The target was a luciferase family protein from Pedobacter.

Target sequence: MLALVYDSLLKLHLIVFQPEKLNWFDELEEEISKWEGTTIQLHKFGGTQFNFQHKELGHLHSNGVLDILFNRKLKAELIADGRASEHHVFIKSGWVSFQIKAHADVKKALELMQLAYQRTHK

Starting nanobody, numbered sequentially along the chain: QVQLVESGGGLVQPGRSLRLSCAASGYTLRFARLAWYRQAPGKQRELVASITVDGEINYADSVKGRFTISRDNGKNTVYLQMNSLKPEDTAVYYCNVFGLDYWGQGTQVTVSS

The two are predicted to dock like this:
């Protein structure tokens, strides 16, 4: 409940002060929705969750943080390459975080999401 | 299914040029960091050139000024233009997507008198 209220306040802040970010988020969501087998839903703690069939690929918070799930080996490579950072809560997991701060970051976010998407195709 | 298919290799004389192509299916190269690697017999696979989603390019020192990596997103294809070829460039060449553990058969380049 508190997380959903907080997320709603973040969205209001975006609408008033940083509306261009909403277009970037829409672009990301629209592109991922074209990938076969993907669905998009409201995330449990607010924001947008991306799934392939019944497995979570990642989720986008309203403040522009994209959390993505990888295996730990690929996570380590991505962090070492400077492409993503450790998740602030789940440090010993396959979760990474990527901040969308500019329009050019949409392509980088899509790169990471495509890697996660292909990892679920075994 | 992801497929990466290399082509354009061959037997050429030193000083000549070749253009390698790598076509992808099942993966959108527009959103990928791409690389060319090569492997000579008995040696480890080595990075030759890479290009990021933003177009940042890196080359191995041994090929700088002679090789050019490029991408055609409309054809979902990455290229390696190889000029001033030397016998030391003889190898099997592979294209690769960073983070995707997939290696095709590659394409043989042989530079010999």

All structures and binding effects described here were computed, not measured.

The first design made the CDR1 edits Y27F, T28K and F31D and was predicted to diminish binding sharply relative to its parent, the starting nanobody. Binder Y27 had rested against target Q114 and Q118, T28 had formed a backbone hydrogen bond to Q114, and F31 had covered target E31, K107 and L110. No reliable complex emerged, possibly because D31 replaced a ring with a negative charge beside target E31.

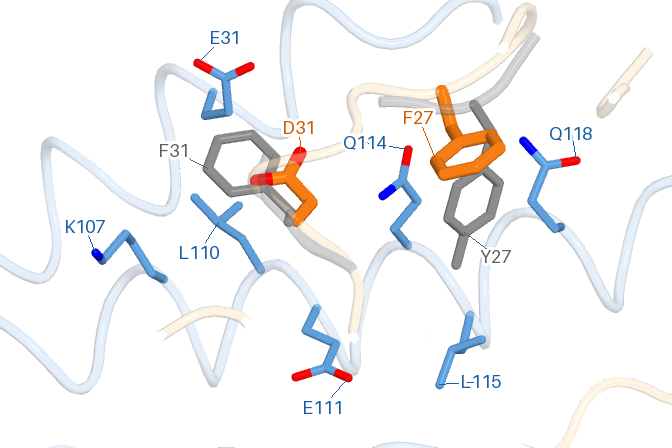
F31D and Y27F overlaid on the parent's pose near target E31, L110 and Q118, with old side chains gray, new ones orange and target residues blue. Only one of the repeated predictions is pictured each time, with dashes for its possible hydrogen bonds; the text follows the consensus of the predictions, so the two can differ.

The predicted effect of T28G and A32L in CDR1, with G99D in CDR3, was strongly negative. Binder A32 had grazed target E111, and G99 had lain at the edge of target L74 and L115. The variant's placement was uncertain, but a more flexible loop, crowding at position 32 or a charge beside the leucines could have contributed.

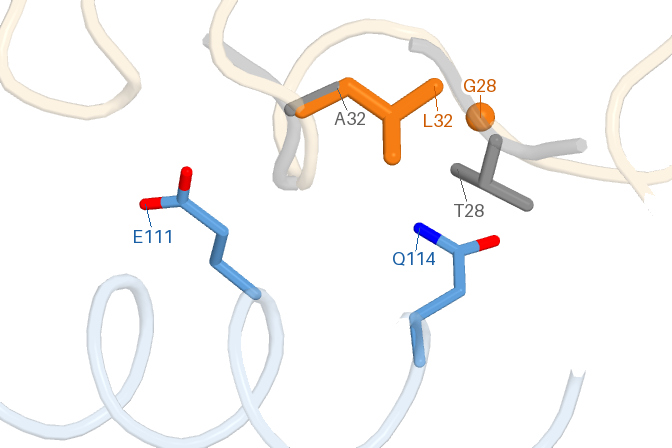
A32L and T28G overlaid on the parent's pose beside target E111 and Q114.

Combining T28I, F31Y and G99Y was predicted to boost binding. Binder I28 retained the backbone hydrogen bond to target Q114, and Y31 stayed against target E31 and L110. Where glycine had offered no side chain, Y99 spread across target L74, E77, L78, D81 and L115 and hydrogen-bonded to D81. Covering this helical, partly hydrophobic patch probably outweighed the loss of salt bridges from binder R30 and R33 to target E31 and D81, although G99Y was not tested alone. This design became the parent.

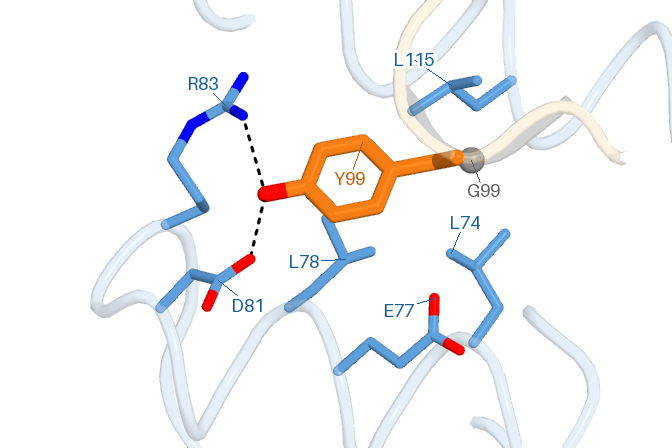
G99Y among target L74, E77, L78, D81 and L115.

R30A with the reversion Y31F was predicted to be tolerated, leaving binding about the same. Neither arginine nor alanine at binder position 30 held a lasting contact, and F31 met target E31 and L110 as tyrosine had, suggesting that the hydroxyl added little. The parent was kept.

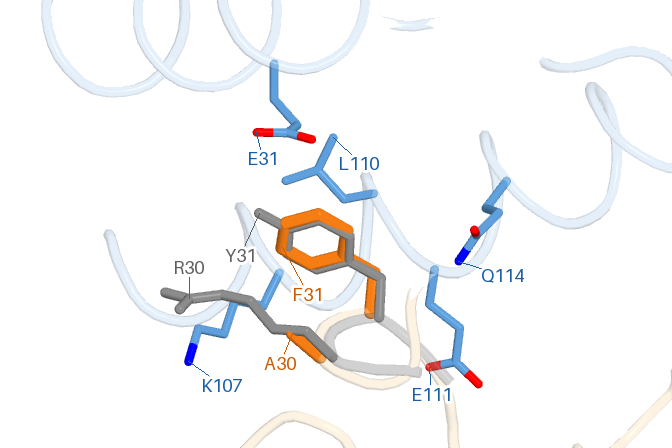
Y31F and R30A with target E31, K107 and L110.

A design carrying Y27L, R30K and Y99D was predicted to be highly damaging. Binder L27 preserved contact with target Q114 and Q118, and K30 remained unengaged. D99 gained a salt bridge to target R83 and still touched L115, but it gave up L74, E77, L78 and D81 and approached the like-charged E111. The ion pair apparently could not replace the ring's coverage.

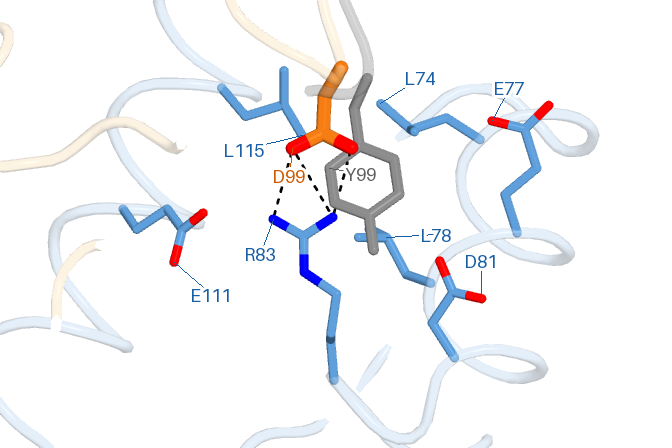
Y99D with target L78, D81, R83, E111 and L115.

V53P in CDR2 and F98Y in CDR3 together had a negative predicted effect. Binder V53 had fitted against target K107 and E111, which proline only skimmed, while either ring at position 98 made marginal contact with target L115. Despite gains elsewhere in CDR1, binder D54 lost its salt bridge to target K108, and G26 its backbone hydrogen bond to Q118. Proline's constrained backbone may have displaced CDR2.

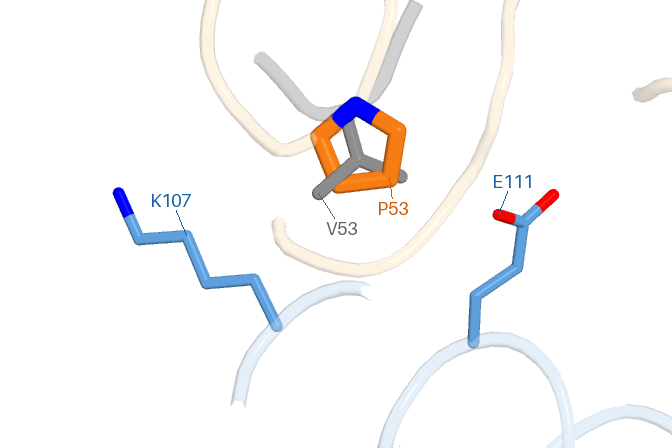
V53P beside target K107 and E111.

R30Y, Y31W and Y99F were predicted to diminish binding greatly, and the model found no dependable pose. Binder R30 had had no stable partner, but Y31W enlarged the ring facing target E31 and L110, and Y99F removed the hydroxyl available to bond with target D81. Their separate costs could not be resolved.

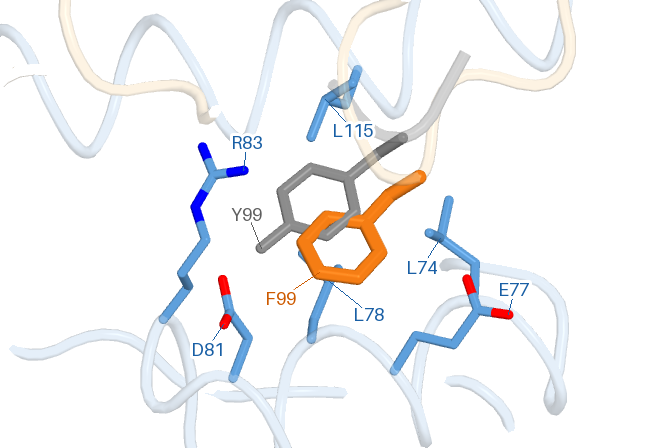
Y99F with target L74, L78, D81 and L115.

Introducing A32D and R33D in CDR1 and L100Y in CDR3 was predicted to be severely damaging. Binder A32 and L100 had only brushed target E111 and Q118, respectively, and R33 had sat near the like-charged target R83. Reversing that charge might have relieved repulsion, yet no credible complex formed, perhaps because adjacent aspartates were poorly suited to a surface bearing E111.

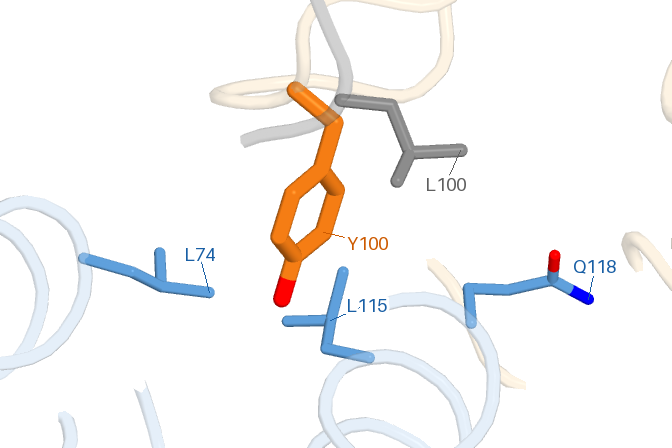
L100Y overlaid on the parent's pose near target L74, L115 and Q118.

Pairing R30A with the CDR2 edit T52D was predicted to be advantageous. Neither original residue had held a persistent contact. Binder A30 now lightly touched target K107, and D52 formed a salt bridge with R83 in a target loop, despite the nearby negative charge of E111. Because R30A had earlier appeared in a neutral design, the salt bridge was the likelier source of the gain, though it was not isolated. Both edits were carried into the new parent.

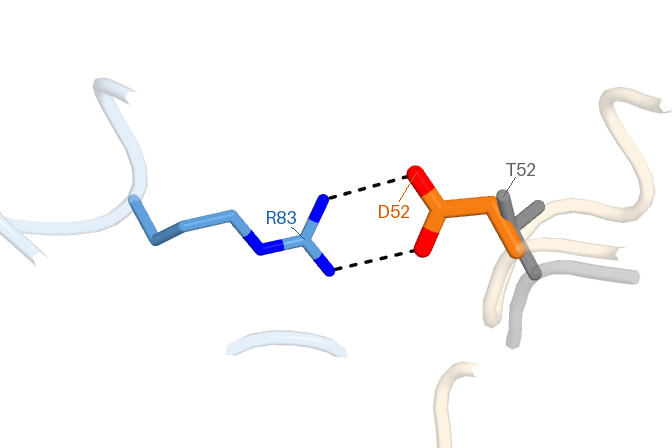
T52D beside target R83.

For Y27D, Y31F and F98L, the predicted effect was strongly negative, with no trustworthy pose. Y31F had been tolerated before, and binder F98 had scarcely reached target L115. Suspicion therefore fell mainly on Y27D, which exchanged the ring lying along target Q114 and Q118 for a short, charged group.

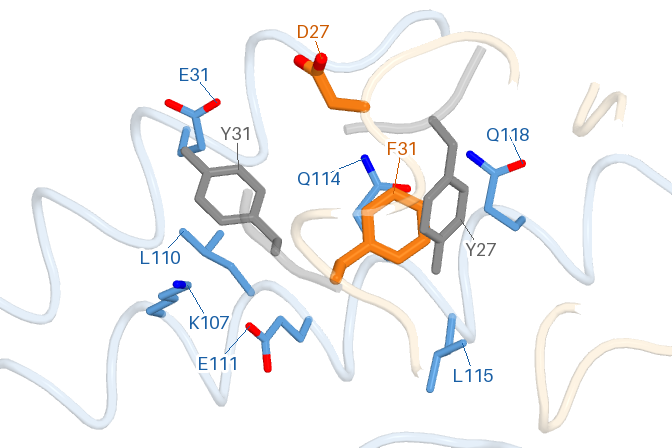
Y31F and Y27D with target E31, L110, Q114 and Q118.

G26F, Y31W and Y99F were predicted to diminish binding markedly. The edits added bulk at binder position 26, near target Q118, and at position 31, against target E31, K107 and L110, while removing the hydroxyl near target D81. As in the earlier design containing Y31W and Y99F, the binder could not be placed reliably, which implicated the shared pair without distinguishing between them.

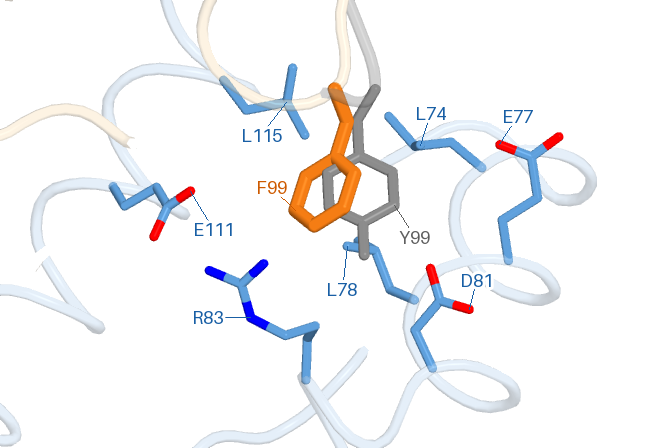
Y99F among target L74, E77, L78, D81 and R83.

Y27F with Y31W was predicted to be damaging. Binder F27 kept its contacts with target Q114 and Q118. W31 retained the parent's packing and added hydrogen bonds to target E31 and, through the backbone, Q114. However, binder D52 lost its salt bridge to target R83, so the larger ring may have improved its local fit at the expense of CDR2.

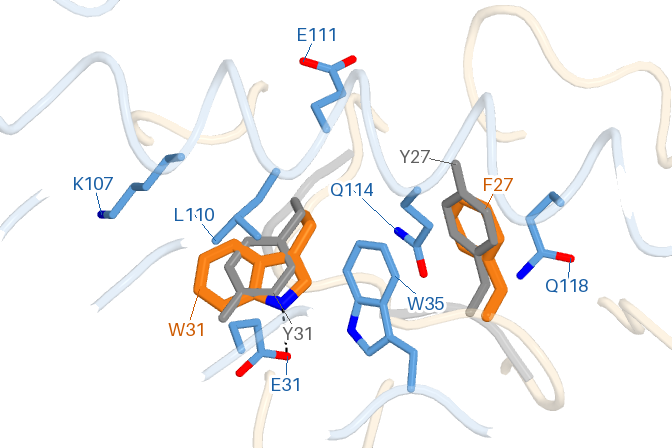
Y31W and Y27F with target E31, K107, L110, Q114 and Q118.

The combination of D52E, F98P and Y99G had a large negative predicted effect. Binder E52 failed to hold target R83 despite keeping its charge, and P98 made only glancing contacts. G99 formed a backbone hydrogen bond to target R119, but the tyrosine's packing and its bond to target D81 were gone. Losses at both positions 52 and 99 plausibly contributed.

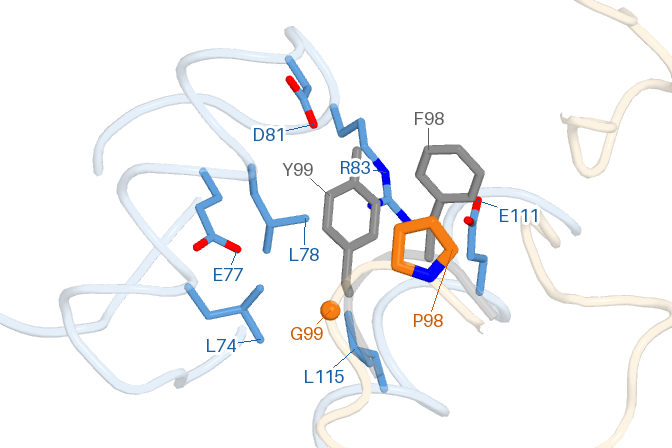
Y99G and F98P with target L74, D81, R83 and L115.

Y31L and Y99P were predicted to be very damaging. Binder L31 kept target K107 and L110 but lost E31, and P99 reached only target L74 and L115. Binder R33 regained its salt bridge to target D81, while D52 lost its own to R83. These smaller nonpolar residues appeared unable to span the surfaces that the tyrosines had covered.

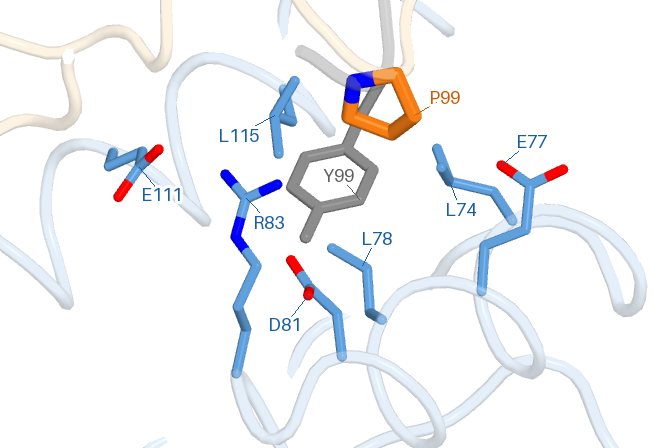
Y99P with target L74, L78, D81 and L115.

A design with G26Y, Y27S and V53F was predicted to diminish binding substantially. It removed the binder ring that had lain against target Q114 and Q118, enlarged the neighbouring glycine, and put a bulky ring where valine had met target K107 and E111. Lost packing and crowding were both possible, but no pose was certain enough to tell.

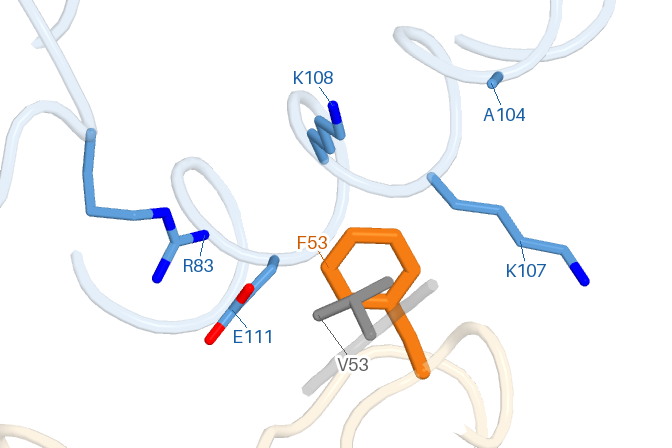
V53F near target K107, K108 and E111.

The CDR1 edits Y27N, I28F and Y31N gave a strongly negative predicted effect and no well-defined complex. Asparagine was probably too small and polar to replace the binder tyrosines along the target helix from K107 to Q118. Phenylalanine at position 28 may also have disturbed the backbone hydrogen bond to target Q114.

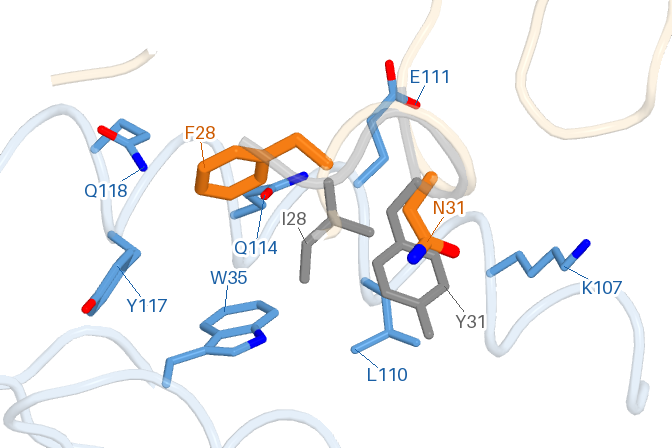
Y31N and I28F overlaid on the parent's pose near target K107, L110 and Q114.

The best design overall carried T28I, R30A, F31Y, T52D and G99Y. Together these were predicted to boost binding greatly over the starting nanobody, and the interface was modelled with confidence.

Final sequence: QVQLVESGGGLVQPGRSLRLSCAASGYILAYARLAWYRQAPGKQRELVASIDVDGEINYADSVKGRFTISRDNGKNTVYLQMNSLKPEDTAVYYCNVFYLDYWGQGTQVTVSS

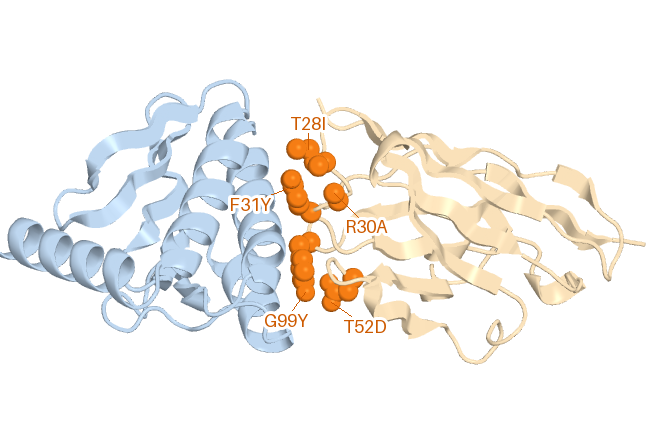
The final complex, with the target pale blue, the binder pale orange and side chains that differ from the start as orange spheres.

The predictions favored a binder that laid aromatic rings across the target's helices. Tyrosine at binder position 99 suited the patch around target L74, L78 and L115, supplying both a broad face and a hydrogen bond to D81. Position 31 accepted tyrosine or phenylalanine against target E31 and L110, and Y27 lay along target Q114 and Q118, supported by framework V2 and the backbone hydrogen bond from I28. In CDR2, the preferred residues were an aspartate at 52 facing target R83 and a compact valine at 53 against target K107 and E111. Position 30 did not need a long or charged side chain.

The predictions disfavored designs that replaced Y99, put small polar residues at 27 or 31, introduced tryptophan at 31, placed aspartates at 32 and 33, or used proline or phenylalanine at 53. Because every design combined edits, these preferences for individual positions remained inferences.